Scientist: The target is a bacterial transcriptional regulator of the XRE family: MTVDYETSSGNVFADLGLDNADELFIRAQLGIQVFKIIRERNLTQKDAAELLGIKQPEVSAIMCGKFDRFSQERLIGFLNRLEQKVVIQVSPHLEGEPYQHVAIS

The starting design is a 72-residue minibinder: SKEIEEYIEKIIELVEKNFPDLDGIVLIEKKKIVRFFQGPKGIGIKLNKKEFEELKKELKKRYPNVPIIFVN

Modelled complex:
């Protein structure tokens, strides 16, 4: 039995034909980092809520992968509260690449 | 059920082969599509209802530190 699958174009949301795929992808990439840091530090949802300055239901949304509920501005702010520096780099767009992406270093 | 379990294991093997450091999983509930991605690399698999529900359970078990992103 073999698995029938399709490969990505570089943006998992664009591969699904979603209208706001670039925005969804950047929010997901930022949100993934927030999720991972909360997991890595073994924060309870209560402690994460205090640290991020939000209520527990919003932490639960993050931990459930609901990153599209948060603006890029809010997600960057969460990263700052988790002692992460966010650098925004602007360069000319080249054909065949997304307009936005997050590089984790 | 046993045949579904074997198929799910084949899917997990494919994921492990392609994504040594998986970033995330996208679940499309209405279409029963799952996508796995690491950076720009990704694969998508279409499933039936029983396969989709079983895979969802296994993904939570096998990848507890990988976020699952839900799409309508």
């Amino acid at each position: 039995m073999t698995v029938d699958y399709e490969t990505s174009s570089g943006n998992v949301f664009a591969d699904l034909g979603l209208d706001n795929a670039d925005e969804l992808f950047i929010r997901a990439q930022l949100g993934i980092q927030v999720f991972k840091i909360i997991r890595e530090r073994n924060l309870t949802q209560k402690d994460a809520a205090e640290l991020l300055g939000i209520k527990q239901p919003e932490v639960s949304a993050i931990m459930c992968g609901k990153f599209d509920r948060f603006s890029q501005e809010r997600l960057i702010g969460f990263l700052n509260r988790l002692e992460q520096k966010v650098v925004i780099q602007v360069s000319p767009h080249l054909e065949g690449e997304p307009y936005q992406h997050v590089a984790i270093s | 059920s046993k045949e579904i379990e074997e198929y799910i294991e084949k899917i997990i093997e494919l994921v492990e082969k392609n994504f040594p450091d998986l970033d995330g999983i996208v679940l499309i509930e209405k279409k029963k599509i799952v996508r796995f991605f690491q950076g720009p690399k990704g694969i998508g698999i279409k499933l039936n209802k029983k396969e989709f529900e079983e895979l969802k359970k296994e993904l939570k078990k096998r990848y507890p530190n990988v976020p699952i992103i839900f799409v309508n």

How does it sit on the target?

Colleague: Every structure and binding outcome here is a prediction from a modelled interface, with nothing measured. The binder's third strand pairs with the target's N-terminal segment, G42 and G44 making backbone hydrogen bonds to target S8 and E6. Binder Y7, I11, L14, I43 and I45 gather around target M1, V3 and Y5. Across the binder's sheet, V26, I28, R35, F37, I69 and V71 cover a hydrophobic surface that includes target V12, F13, L16 and L18.

Scientist: With that as the baseline, what do the binder mutations D23F, R35V, P64K and P67V do?

Colleague: Predicted affinity decreases sharply, and the binder has no reliable placement. D23 and R35 formed salt bridges with target K36 and D15, while loop residue P67 rested against target I32, F35 and F67. P64 was peripheral. Several contacts are disturbed at once, so no single mutation takes the blame.

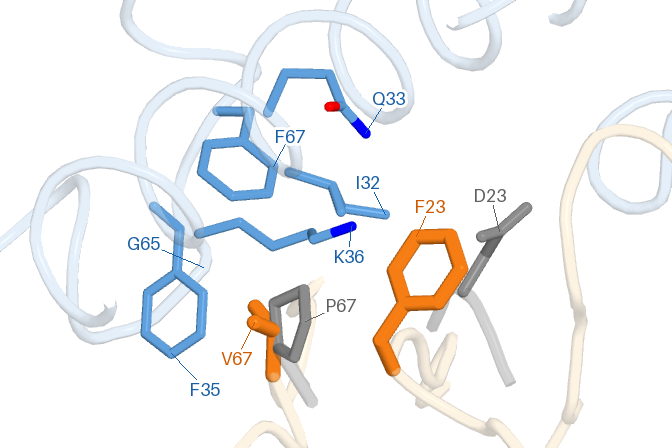
P67V and D23F near target I32, F35, K36 and F67, with old side chains gray, new ones orange and target residues blue. Each close-up shows one of several predicted models, with close polar atoms joined by dashes; the discussion ignores those that don't recur across predictions.

Scientist: What about Y7V with D23W?

Colleague: That design ranks lower. In the first helix, the smaller V7 keeps target M1 but loses V3, as does binder L14. W23 exchanges the salt bridge for contact with target Q29 and I104. A looser hold on the N-terminus may contribute.

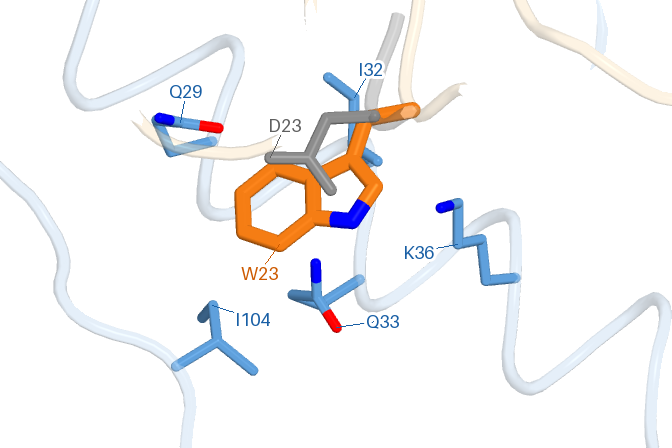
D23W beside target Q29, K36 and I104.

Scientist: And F37Q, I43A, I69V and F70K together?

Colleague: The modelled interaction gets much weaker, leaving no dependable arrangement. In the sheet, F37 covered target V12 and I32, I43 met target Y5, and I69 met target F13 and F67; F70 hardly participated. Smaller or more polar replacements probably strip away too much hydrophobic surface.

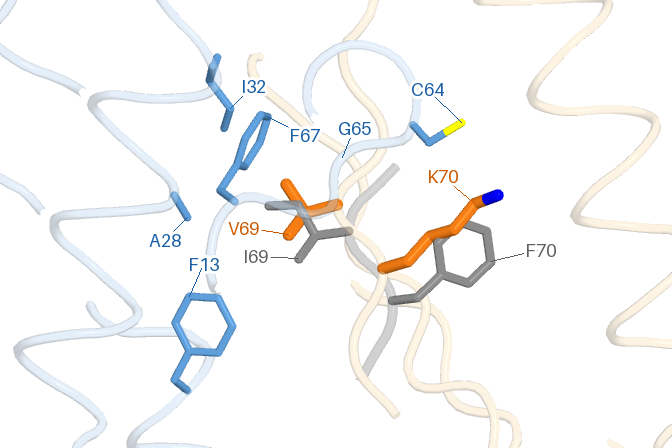
I69V and F70K near target F13, C64 and F67.

Scientist: How do Y7W, P40N, G42H and P67L fare?

Colleague: They rank far lower, and where the binder sits becomes uncertain. Positions 7 and 67 gain bulk where they already touched the target, a loop loses the rigid P40, and histidine replaces the glycine paired with target S8. Crowding and altered backbone shape are both plausible causes.

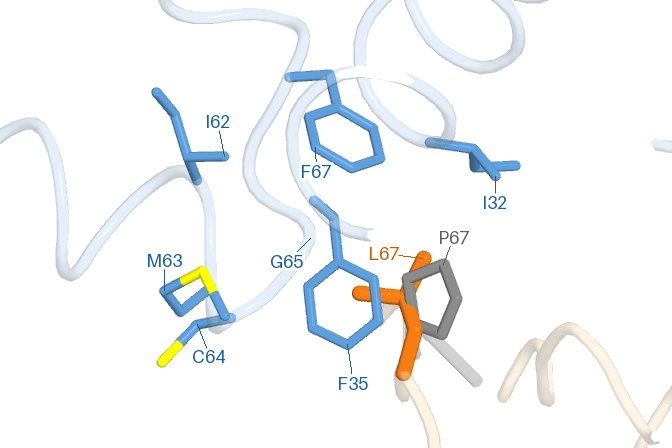
P67L among target I32, F35 and F67.

Scientist: Suppose the mutations are D23Q and P67E.

Colleague: The pair is predicted to be very harmful, with no trustworthy complex emerging. Glutamine lacks the charge that paired with target K36. Glutamate brings a charge to the position facing target I32, F35 and F67, where burying it would probably be costly.

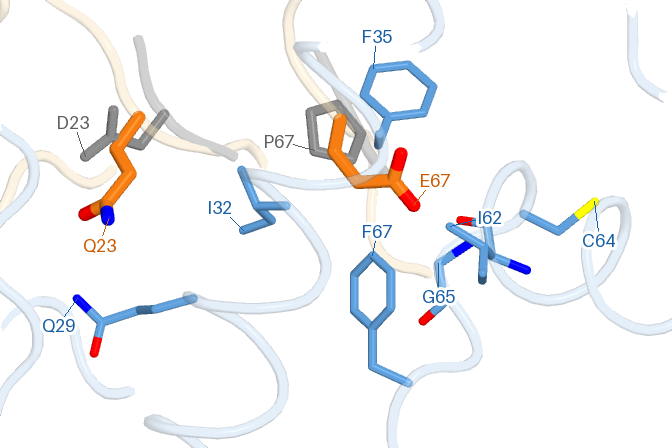
P67E and D23Q near target Q29, I32, F35 and F67.

Scientist: What does R35W do alone?

Colleague: Predicted affinity increases, and this becomes the baseline. On the second strand, arginine lay against target V12, D15 and L16. Tryptophan keeps those neighbours and also reaches target E6, T7 and S8. Its broad ring apparently outweighs losing both the D15 salt bridge and binder V26's contact with target V12.

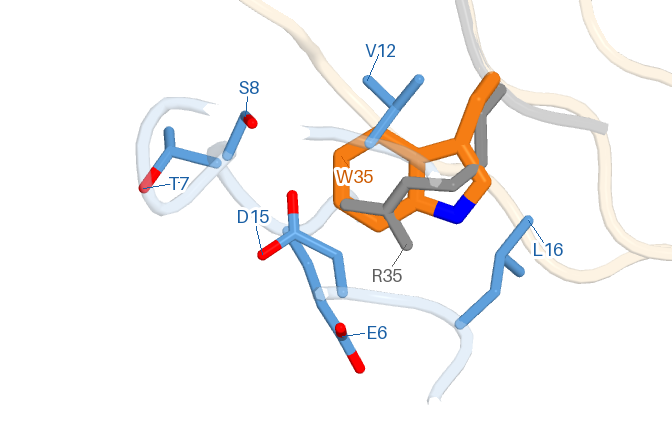
R35W with target E6, T7, S8, V12, D15 and L16.

Scientist: On that baseline, what about F37K and G44K?

Colleague: The design ranks far lower. K37 no longer covers target V12 and I32. K44 retains its backbone bond and adds a salt bridge to target E6, but binder W35 loses target E6, T7 and D15. The new charge pair seems poor compensation for the lost aromatic packing.

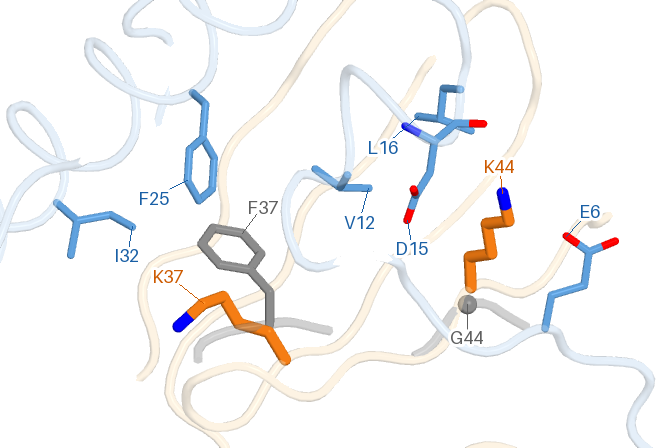
G44K and F37K near target E6, V12, F25 and I32.

Scientist: And W35V?

Colleague: The modelled interaction gets weaker. Valine touches target F13 but gives up all of the tryptophan's partners. Other contacts shift too: binder I28 moves from target L16 to L18, and binder F37 loses target V12. A short side chain seems unable to span this site.

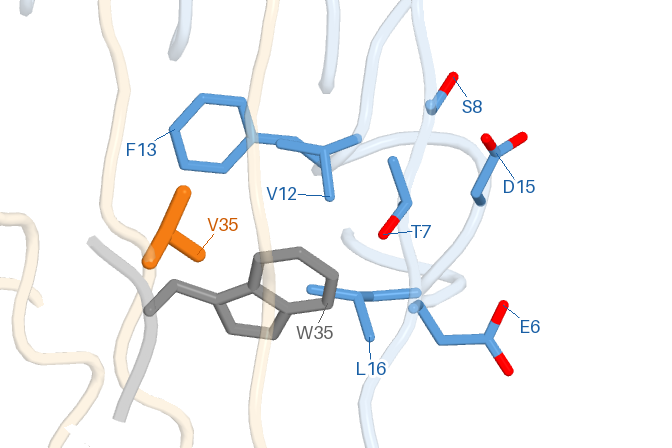
W35V near target S8, V12, F13, D15 and L16.

Scientist: What happens with D23P?

Colleague: It is predicted to be harmless, ranking about the same, and the baseline keeps D23. Proline drops the first strand's salt bridge to target K36. Elsewhere, binder P40 gains target G10 and binder I69 loses target F13. That salt bridge therefore looks dispensable.

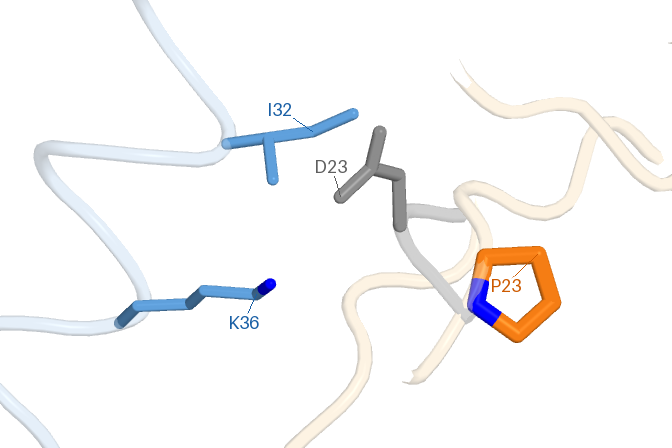
D23P beside target I32 and K36.

Scientist: How about E54K and E58K, in the second helix?

Colleague: The design ranks higher, and both lysines join the baseline. Neither position has a lasting contact with the target before or after, so contacts don't explain the gain. A more positive binder might suit the target's acidic N-terminal region, but that is conjecture.

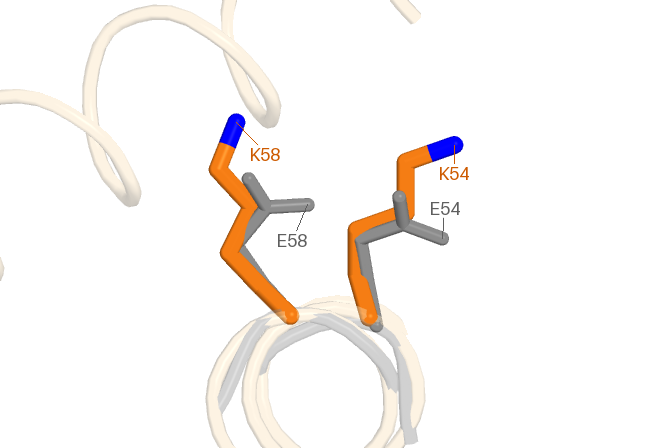
E54K and E58K, with no target residue close enough to draw.

Scientist: What comes of V15I, P40K, P67A and V71Y?

Colleague: The modelled interaction gets stronger, and all four carry forward. On the fourth strand, Y71 keeps target L18 and adds F13. A67 keeps target F35 and F67 but releases I32. K40 touches target G10 as proline did, and position 15 stays off the interface. Binder V26 also gains target L16, while binder L22 loses a backbone hydrogen bond to target K36. The added aromatic contact may help, but its effect isn't isolated.

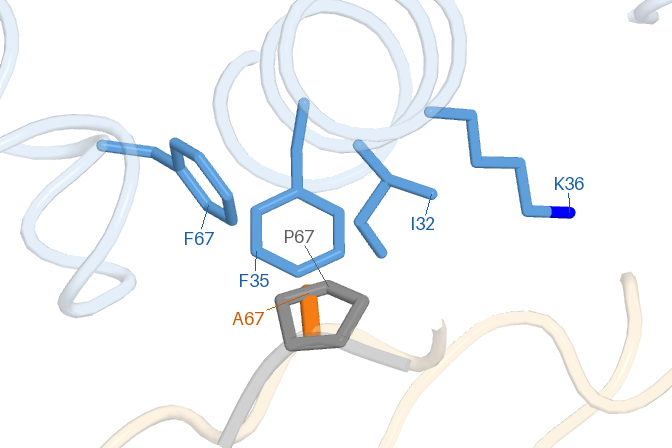
P67A beside target I32, F35, K36 and F67.

Scientist: What does D23E do to this baseline?

Colleague: Predicted affinity decreases. Despite its identical charge, the longer glutamate misses target K36 and only grazes I32, while binder K40 loses target G10. Since proline shed the same salt bridge harmlessly on an earlier baseline, that loss alone is an unlikely explanation.

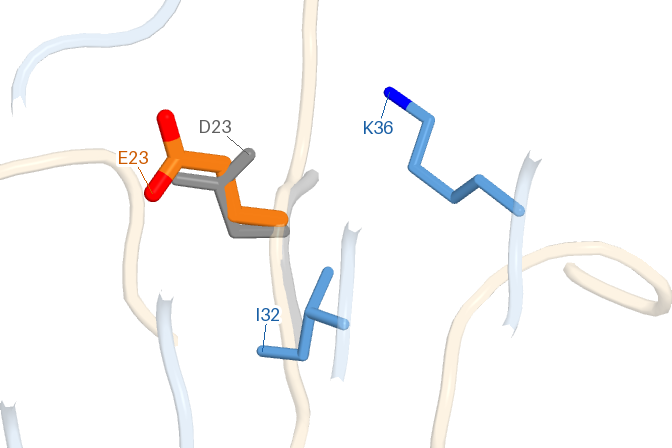
D23E near target I32 and K36.

Scientist: And F37I, K40Y, N65D and I69V?

Colleague: Together they are predicted to be very harmful. I37 loses the phenylalanine's contacts with target V12, F25 and I32, and Y40 only brushes target S8 and G10. V69 trades target F13 and G65 for I32. D65 gains a salt bridge to target R39, apparently too little to offset the thinner hydrophobic cover.

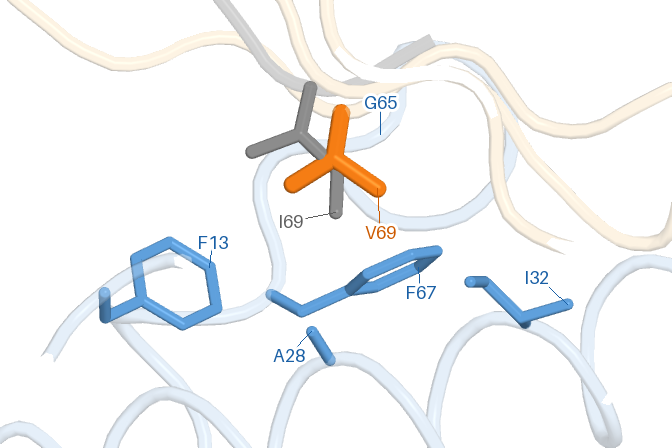
I69V among target F13, I32, G65 and F67.

Scientist: How does a design with L14I, W35Y, G44K and Y71E compare?

Colleague: It ranks far below the baseline. I14 keeps target V3 and Y5. Y35 hydrogen-bonds to target S8 and D15 but loses E6, T7 and L16, while K44 again pairs with target E6. E71 loses target L18 and sits near the like-charged target D68. Lost packing and repulsion could both outweigh the new polar bonds.

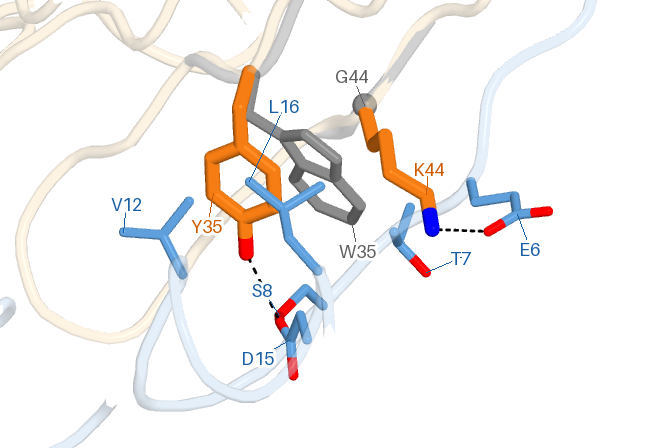
W35Y and G44K near target E6, S8, V12 and D15.

Scientist: What about Y7W with G44Y?

Colleague: Predicted affinity falls steeply. W7 keeps target M1 but loses V3. Y44 retains its backbone bond and spreads over target E6, S8, V12, D15 and L16, the surface binder W35 uses. W35 picks up target G10 and N11, while binder V26 and I28 lose target L16. The two rings may be competing for space.

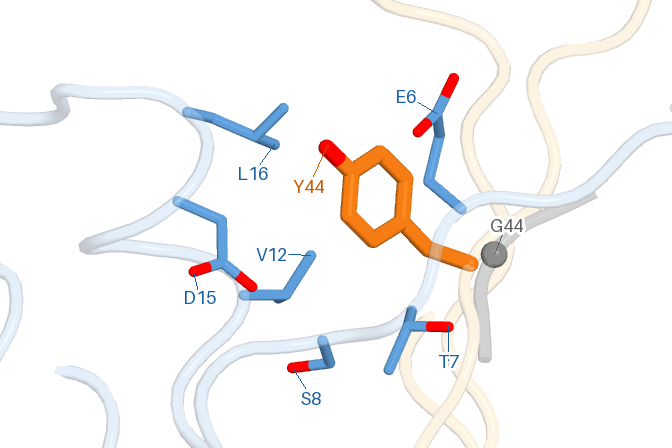
G44Y with target E6, S8, V12, D15 and L16.

Scientist: Take E6M, F37I, I68Q and Y71M.

Colleague: The modelled interaction gets much weaker. M6 settles against target M1, position 68 remains marginal, and M71 keeps target F13 and L18. I37 holds target V12 but loses F25 and I32. That makes the missing phenyl ring a suspect, though the other mutations could contribute.

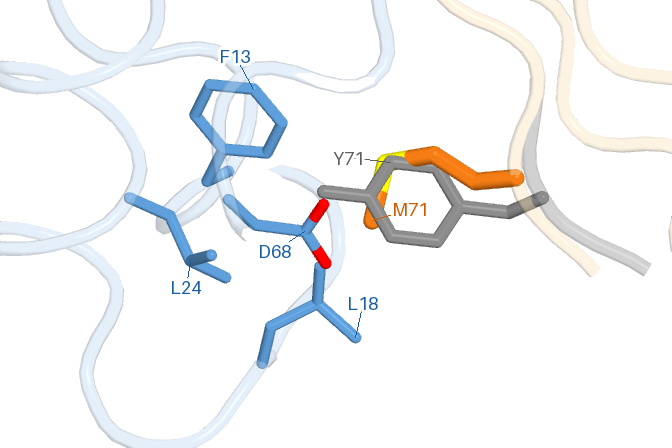
Y71M near target F13, L18, L24 and D68.

Scientist: And N65F by itself?

Colleague: Predicted affinity is essentially unchanged, so N65 stays. The loop asparagine skimmed target F35, K36 and R39, and phenylalanine rests against R39. Extra contact at this edge seems to offer little.

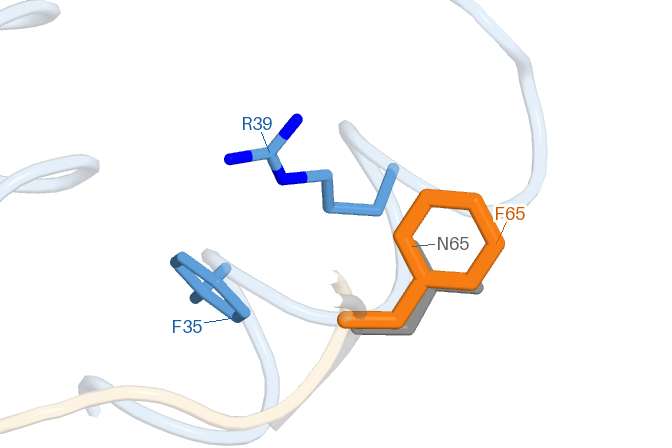
N65F beside target F35 and R39.

Scientist: What does Q38E do?

Colleague: It ranks lower. Neither side chain at this second-strand position engages the target consistently, so contacts give no explanation. Added negative charge may be unfavorable, which would fit the result for E54K and E58K.

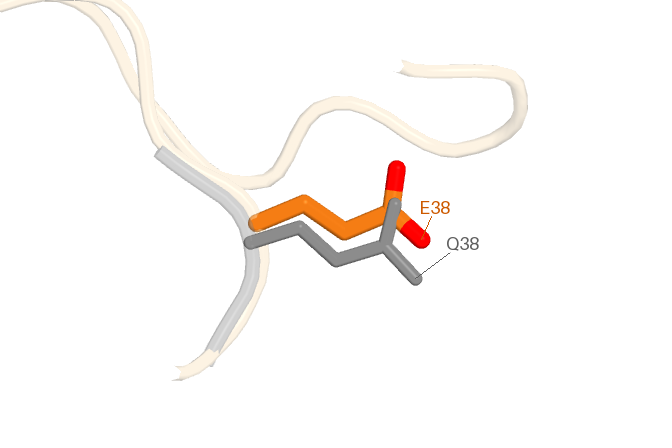
Q38E, with no target residue near enough to show.

Scientist: How about Y7N, I45V, P64L and I69V?

Colleague: Predicted affinity decreases greatly. N7 loses target V3 and scarcely reaches M1, V45 loses target Y5, and V69 shifts from target F13 and G65 toward A28 and I32. Binder W35 also loses target T7 and D15. New hydrogen bonds to target R39, from binder N65 and the L64 backbone, apparently cannot make up for that packing.

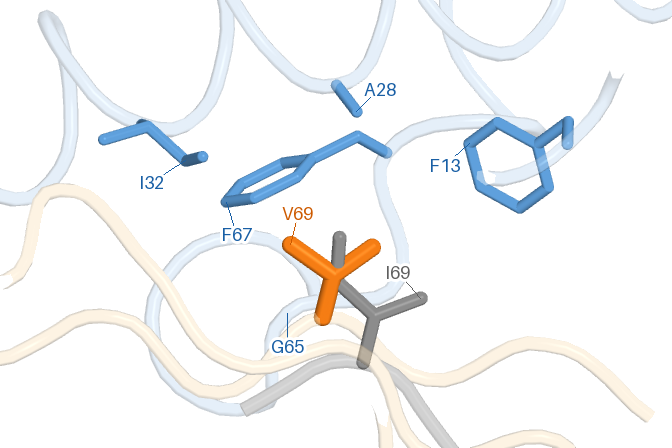
I69V near target F13, A28, I32 and F67.

Scientist: Which design comes out best overall?

Colleague: The one carrying V15I, R35W, P40K, E54K, E58K, P67A and V71Y. It ranks far above the start, and its interface is confidently predicted: SKEIEEYIEKIIELIEKNFPDLDGIVLIEKKKIVWFFQGKKGIGIKLNKKEFEKLKKKLKKRYPNVAIIFYN

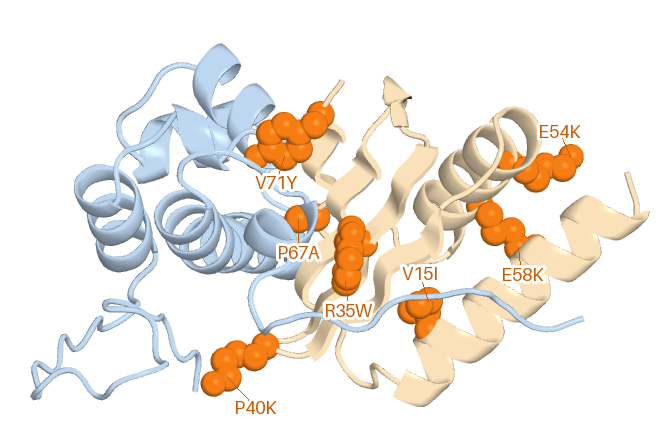
The final complex, with the target pale blue, the binder pale orange and side chains that differ from the start as orange spheres.

Scientist: So what does this target want from a binder?

Colleague: The predictions favor a strand paired with target E6 and S8, flanked by broad hydrophobic cover. The clearest preference is tryptophan at binder position 35, spanning the target's N-terminal segment and the helix bearing V12 and L16. Evidence from combined mutations supports keeping F37 against target V12, F25 and I32, I69 against target F13 and F67, and Y71 against target F13 and L18. Binder Y7, I11, L14, I43 and I45 supply the packing around target M1, V3 and Y5. A compact alanine or proline suits binder position 67, and lysines at 54 and 58 are favored as a pair.

The predictions disfavor designs that shrink the central hydrophobic residues, put large side chains on binder G42 or G44, or place glutamate at 23, 38, 67 or 71, although only 23 and 38 among those glutamates appear alone. New salt bridges and hydrogen bonds do not rescue the modelled interaction in designs that give up central packing.